The target is a DUF1127 domain-containing protein from Paracoccaceae, possibly a single domain of it: MALVQELHGNDAGFTRFFAGLSEALARRKVYRQTLRELKALSARELADLGIHRSMITRVAQEAAYGK

The starting design is a 94-residue minibinder: PSLEELLEALKKYLKKIFQGVEEGDYSSEQKKYLYQFAFAALRVLRKKSPTEEQLRDVEELYELAKAAAAGTELAEPVERAYELARKVYEAKAQ

Backbone model:
């Protein structure tokens, strides 16, 4: 972060750009973790939670990105 | 109530949350916080020895999920799941 500030002198645009990248990477990590956890659930666990295997990807996307 | 009764009750309310989000008409931001809370509570349910940090995650995400569920049919399931997740944590701790 400090290196980015030195490169531009007025770094508000770069700070927001790198903050946006950091948030995107964090959301991707949530997506991957959620997806892994859902795929690890047994058929019985999924039934107990009312989750069908066909919805796993969408639920992980919604948990990570709100979509 | 026994640990097993607490686990069954927690699963019941988590099911209501997952199904309600899927079937209801929630914004993208509401769905995000409702799911994140539900997964945090699920981790406490599934772990043999959930950590203090996992309980803290439930507590922090509960505040966001409570706001996301306010005025909806999910307000009660979110509150009940939170109460049960804390009881499950305490029962598993000692």
């Amino acid at each position: 972060m400090a290196l980015v500030q030195e490169l531009h002198g007025n770094d508000a645009g770069f700070t927001r750009f790198f903050a946006g990248l950091s948030e995107a990477l964090a959301r991707r990590k949530v997506y991957r973790q959620t997806l892994r956890e859902l795929k690890a659930l047994s058929a019985r666990e999924l039934a107990d939670l009312g989750i069908h295997r066909s919805m796993i990807t969408r639920v992980a996307q919604e948990a990570a990105y709100g979509k | 109530p026994s640990l097993e009764e607490l686990l069954e009750a927690l699963k019941k309310y988590l099911k209501k949350i997952f199904q309600g989000v899927e079937e209801g008409d929630y914004s993208s931001e509401q769905k995000k916080y409702l799911y994140q809370f539900a997964f945090a509570a699920l981790r406490v349910l599934r772990k043999k020895s959930p950590t203090e940090e996992q309980l803290r995650d439930v507590e922090e995400l509960y505040e966001l999920a409570k706001a996301a569920a306010a005025g909806t049919e999910l307000a009660e399931p979110v509150e009940r799941a939170y109460e049960l997740a804390r009881k499950v944590y305490e029962a598993k701790a000692q």

The site is mostly helical. It presents nonpolar target residues, including L38, L41, L49, I51, M55, V59 and A63, among the acidic E37, E45, D48 and E62 and the basic R58. In the starting design, binder helix 1 lies along target D48 to I51 through K11, L14, K15, F18 and Q19, and reaches target M55 and R58 through E22. Binder helix 2 sets Y35, F39 and L42 against largely nonpolar surface, while its K31, R43 and R46 pair with target E62, E37 and E45, respectively. Binder S28 and Q36 hydrogen-bond to the target backbone.

All structures here are modeled, so every effect on binding is a prediction and not a measurement. Each variant is made from and compared with the current lead, which is initially the starting design.

K15L, in binder helix 1, is predicted to be tolerated. Lysine rests against target L49 and G50, whereas leucine keeps only the L49 contact. Neither the positive charge nor the contact with G50 appears necessary at this position. The mutation brings no clear benefit and is not kept.

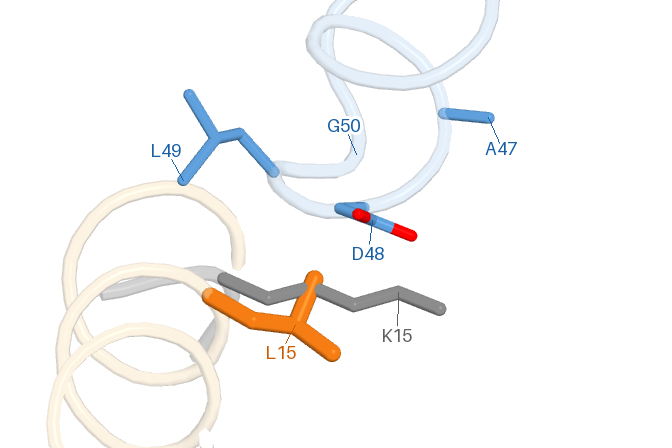
K15L beside target A47, D48, L49 and G50, with the old side chain in gray, the new one in orange and target residues in blue. Throughout, dashed lines are the polar contacts of just the one model drawn; the text follows the consensus of the predictions, so the two can differ.

E22A, further along helix 1, gives a predicted gain. Glutamate lies against target M55 and forms a salt bridge with target R58, while alanine only grazes M55. These contacts do not explain the gain, though alanine's high helix propensity and lower desolvation cost may outweigh the lost ion pair. The E22A variant becomes the current lead.

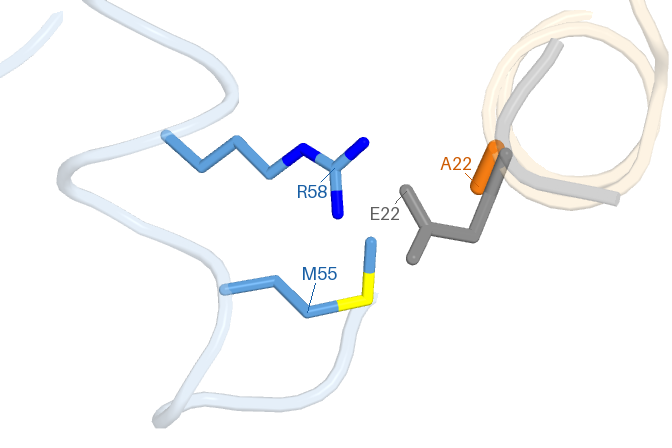
Binder mutation E22A, shown with target M55 and R58.

F18Q, also in helix 1, is expected to reduce affinity. Phenylalanine covers target L49 and I51, but glutamine reaches only I51. Elsewhere, binder Q19 loses target G50, while binder K32 gains contact with target A64 and binder Y35 gains a hydrogen bond to target E62. These additions apparently fail to compensate for placing a polar amide on a hydrophobic patch, and F18 stays.

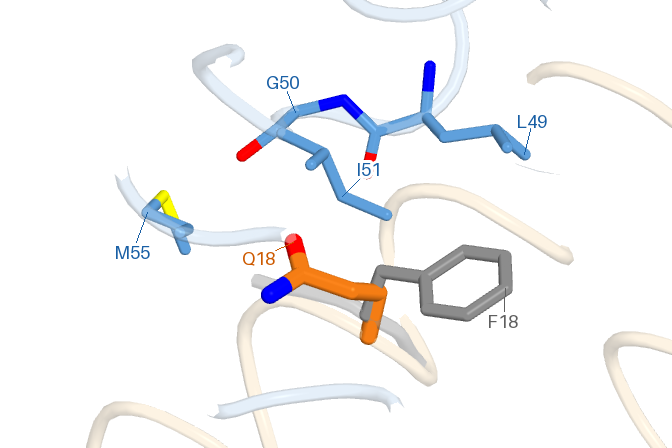
F18Q and the surrounding target residues L49, G50, I51 and M55.

I17L leaves predicted binding essentially unchanged. Neither isoleucine nor leucine makes a persistent contact with the target from this helix 1 position, which is consistent with a neutral exchange between side chains of similar size and polarity. The current lead retains I17.

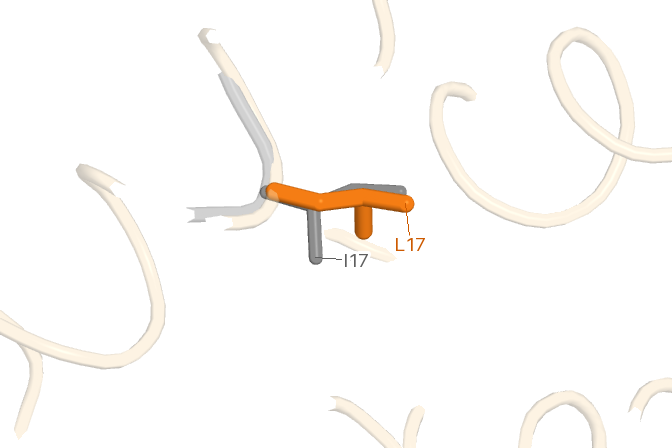
I17L in the binder, with no target residue close enough to be drawn.

K32G, in helix 2, produces a large predicted loss. Lysine makes only glancing contact with target E62 through G66, and glycine narrows this to E62 and A63. The hydrogen bond from binder S28 to the backbone of target G66 also disappears. Such light contacts seem insufficient to explain the size of the effect, so glycine may be destabilizing the helix that carries much of the interface. The mutation is dropped.

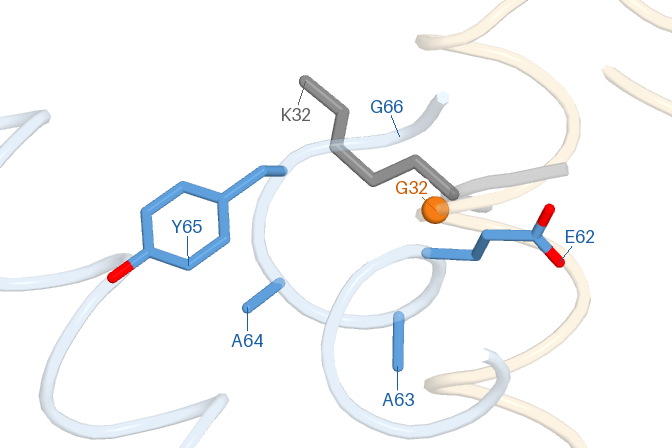
K32G alongside target E62, A63, A64, Y65 and G66.

L14Y, in helix 1, is predicted to impair binding severely. Leucine sits against target L49 in the current lead, but the tyrosine variant cannot be placed reliably on the target, so its contacts are unknown. A plausible reading is that the space beside L49 suits a compact aliphatic group and cannot accommodate a larger ring with a polar hydroxyl. L14 is retained.

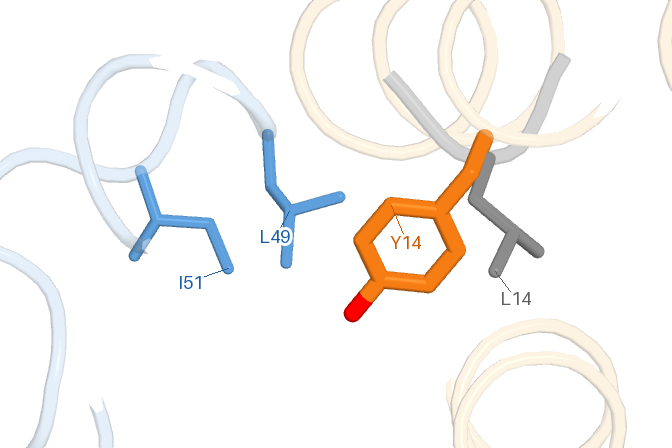
Binder mutation L14Y near target L49 and I51.

Y35K, in helix 2, is predicted to be highly damaging. Tyrosine lies across target V59, E62 and A63, whereas the lysine variant yields no dependable bound arrangement. Replacing a broad ring with a flexible, charged chain probably suits the nonpolar surface of V59 and A63 poorly, despite the neighboring glutamate. The current lead is unchanged.

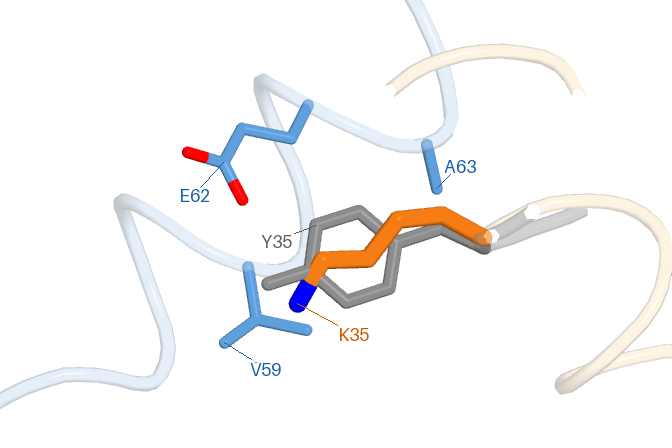
Y35K with target V59, E62 and A63.

Y35M, at the same position, is expected to have little effect on affinity. Methionine preserves the contacts with target V59, E62 and A63, suggesting that nonpolar coverage matters more here than aromaticity. Binder K31 trades its salt bridge to target E62 for contact with target G66, and binder Q19 loses target G50. With no net advantage, the mutation is not carried forward.

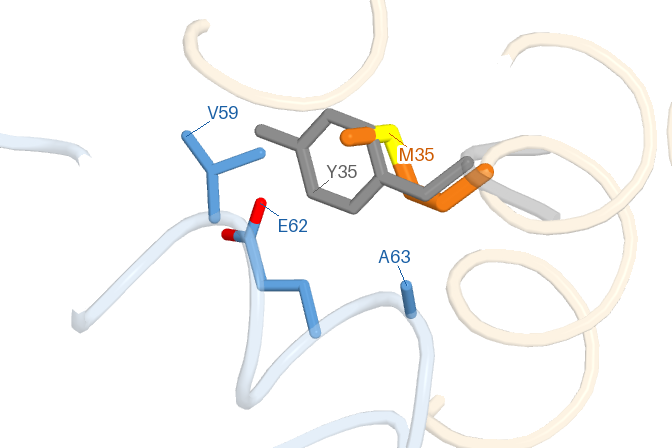
Y35M with target V59, E62 and A63.

R43N, in helix 2, is expected to reduce affinity sharply. Arginine both lies against target E37 and forms a salt bridge with it. With asparagine, the binder's placement is too uncertain for contacts to be assigned. The cause could be the lost charge, the shorter and less hydrophobic side chain, or asparagine's low helix propensity, and this variant alone cannot separate them. R43 stays.

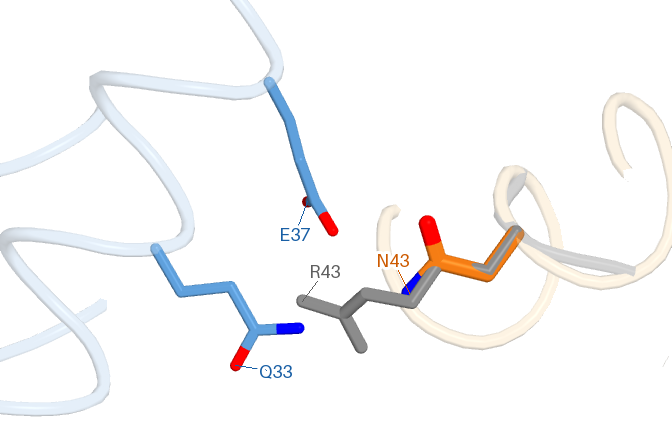
R43N laid onto the pose of the earlier design, with target Q33 and E37.

S28G, near the start of helix 2, is predicted to improve binding. Serine contacts target G66 and hydrogen-bonds to its backbone, while glycine merely brushes that residue. The contacts offer no clear explanation, although removing the side chain might let the end of the target chain settle more easily against the binder. The variant becomes the current lead, now carrying E22A and S28G.

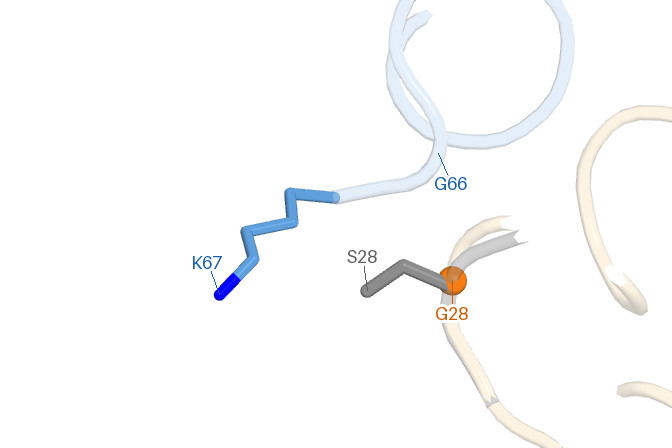
Binder mutation S28G next to target G66 and K67.

K15N, in helix 1, is predicted to be neutral. Asparagine keeps lysine's contact with target L49, gives up the one with G50, and adds a hydrogen bond to the backbone of target D48. These changes may roughly cancel, and together with K15L they suggest that the position accepts both polar and nonpolar residues. The current lead keeps K15.

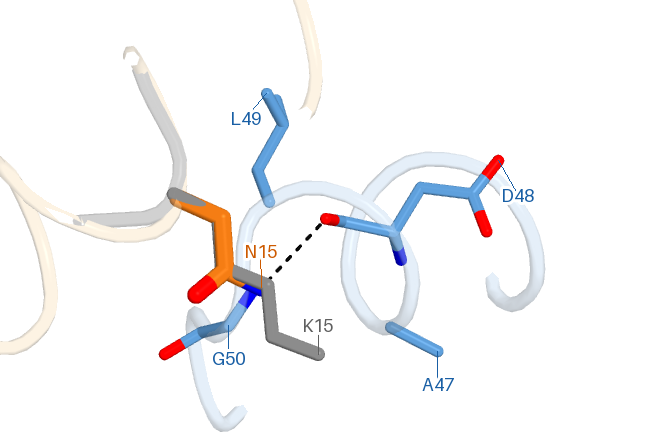
K15N beside target A47, D48, L49 and G50.

F39M, in helix 2, is expected to enhance affinity. Phenylalanine contacts target T34, L38 and V59. Methionine retains T34 and L38 but exchanges V59 for E37, concentrating its contacts on a single target helix. Its flexible chain may follow that surface better than a rigid ring while remaining hydrophobic. F39M joins E22A and S28G in the current lead, where binder Q36 also gains packing against target A63.

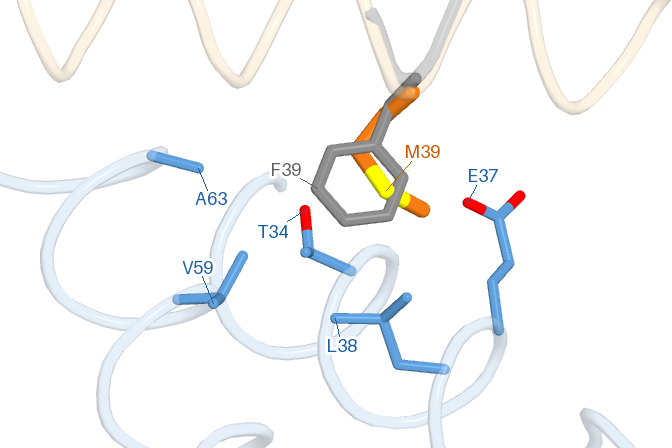
F39M among target T34, E37, L38, V59 and A63.

Y35K, now made in the lead containing S28G and F39M, again gives a large predicted loss. This time the contacts can be read: lysine meets target V59, E62 and A63 as tyrosine does, and adds a salt bridge to E62. The contacts alone therefore do not account for the loss. The cost of partly burying a charge beside nonpolar residues may exceed what the ion pair returns, which would fit the tolerance of uncharged methionine. Y35 is retained.

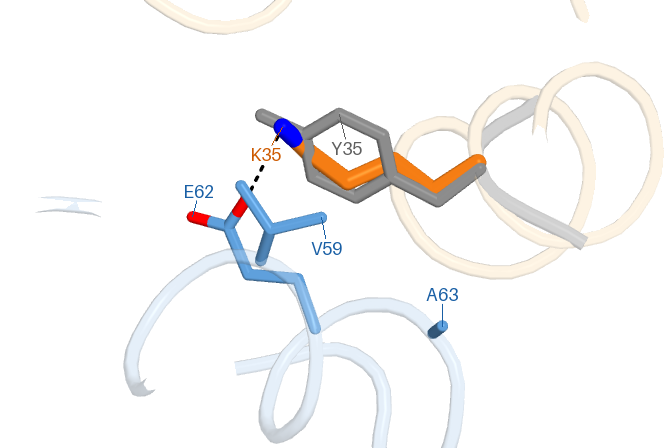
Binder mutation Y35K, shown against target V59, E62 and A63.

K11L, in helix 1, causes no appreciable change in predicted affinity. Lysine contacts target D48 and forms a salt bridge with it. Leucine cannot make the ion pair, but it stays against D48 and also reaches target L49. The added nonpolar contact may offset the lost electrostatic one. The mutation is not adopted.

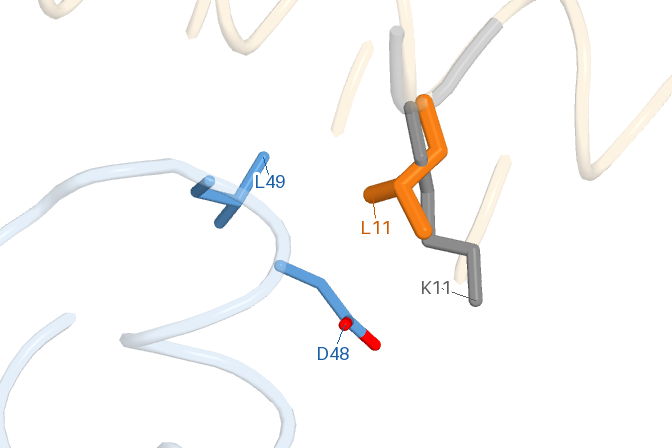
K11L next to target D48 and L49.

Y13R, also in helix 1, is predicted to be tolerated. Neither residue engages the target consistently, which probably explains why even a change from an aromatic to a charged side chain makes little difference. Y13 remains in the current lead.

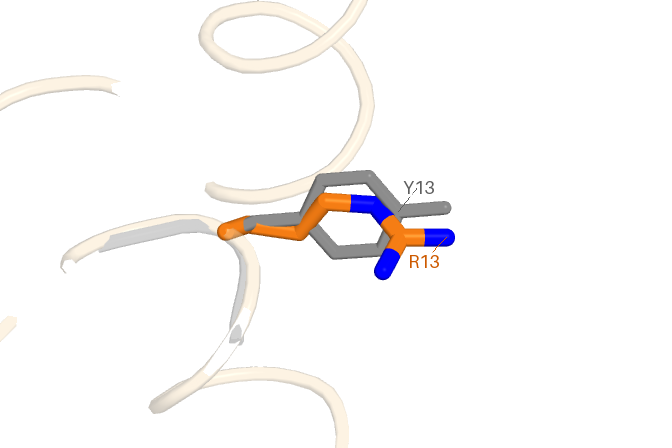
Y13R in the binder, with no target residue near enough to appear.

K15I, in helix 1, is predicted to be strongly damaging. Isoleucine contacts target D48 and L49 in place of lysine's L49 and G50. Its neighbors are also affected, as binder L14 loses target L49 and binder Q19 loses target G50. Leucine and asparagine are tolerated here in earlier leads, so the missing charge is an unlikely cause. The β-branched shape of isoleucine may instead shift how helix 1 sits on the target. K15 stays.

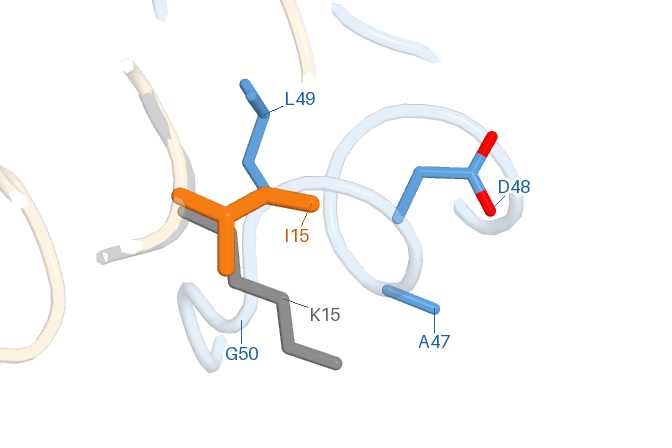
K15I beside target A47, D48, L49 and G50.

R46Y, in helix 2, is expected to leave affinity about the same. Arginine rests on target L41 and pairs with target E45. Tyrosine loses the salt bridge but spreads across target L41, E45 and L49, so broader packing appears to substitute for the charge interaction. The current lead keeps R46.

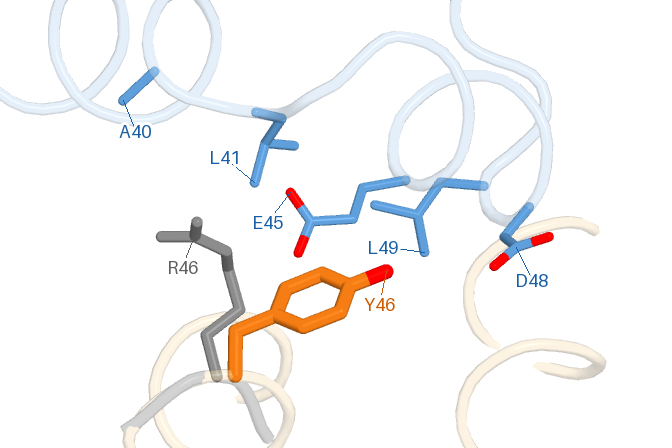
R46Y with target A40, L41, E45, D48 and L49.

V44I, in helix 2, gives neither a predicted gain nor a predicted loss. Valine has no lasting contact with the target, and the extra carbon of isoleucine creates none. The position seems to contribute little to recognition, and the mutation is not kept.

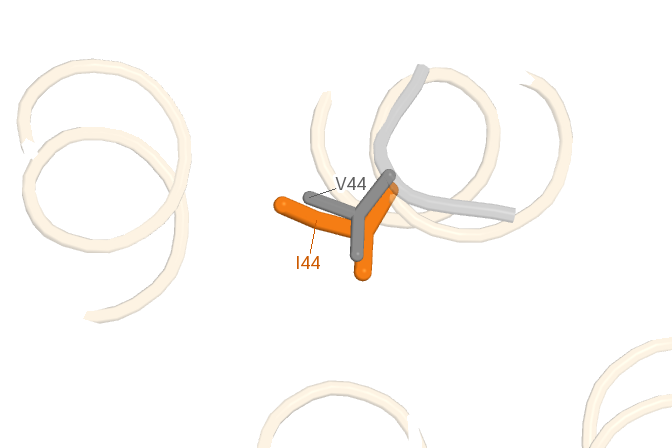
V44I in the binder, with no target residue within drawing range.

R43I, in helix 2, is predicted to be tolerated. Isoleucine maintains contact with target E37 without arginine's salt bridge, so that ion pair appears dispensable in this lead. The large predicted loss with R43N may thus reflect poorer packing or a less stable helix more than lost charge, although the two variants come from different leads. R43 is retained.

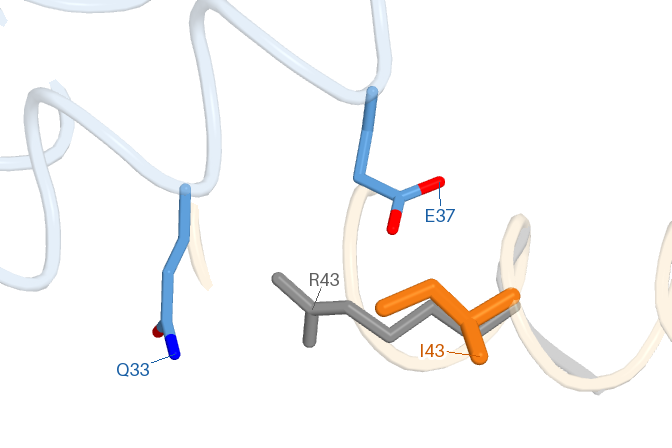
Binder mutation R43I near target Q33 and E37.

The best design overall combines E22A, S28G and F39M, and shows a large predicted gain over the starting design, with a confidently modeled interface.

Its sequence is: PSLEELLEALKKYLKKIFQGVAEGDYSGEQKKYLYQFAMAALRVLRKKSPTEEQLRDVEELYELAKAAAAGTELAEPVERAYELARKVYEAKAQ

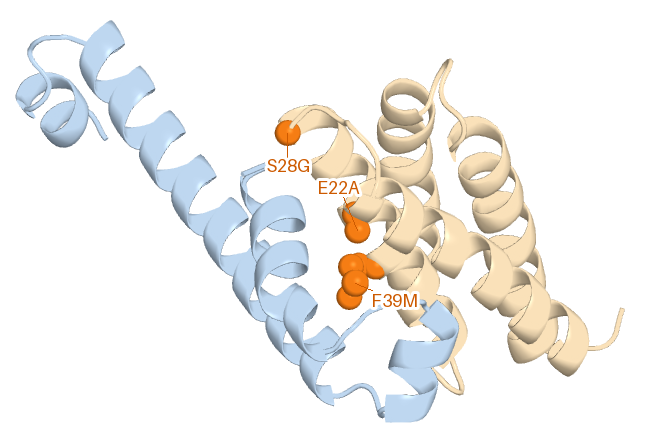
The whole final complex, with the target in pale blue, the binder in pale orange and the side chains that differ from the start as orange spheres.

The predictions favor a binder that covers this target's nonpolar patches with well-fitted hydrophobic side chains from two helices. On binder helix 1, that means a compact aliphatic residue at position 14 against target L49, and a large nonpolar one at 18 against target I51. On helix 2, position 35 favors tyrosine or methionine over target V59 and A63, and position 39 favors methionine over phenylalanine against target T34, E37 and L38. Binder L42 on target L49 and binder Q36 on the backbone of target A63 complete this face, though neither is varied.

Individual salt bridges appear less important. Binder positions 11, 43 and 46 can pair with target D48, E37 and E45, but each alone also accepts an uncharged residue that preserves packing: leucine, isoleucine and tyrosine, respectively. Small residues are favored toward the edge of the interface, with alanine at binder position 22 and glycine at 28. The predictions argue against tyrosine at binder position 14, isoleucine at 15, glutamine at 18, glycine at 32 and asparagine at 43, and against lysine at 35 even when it forms a salt bridge.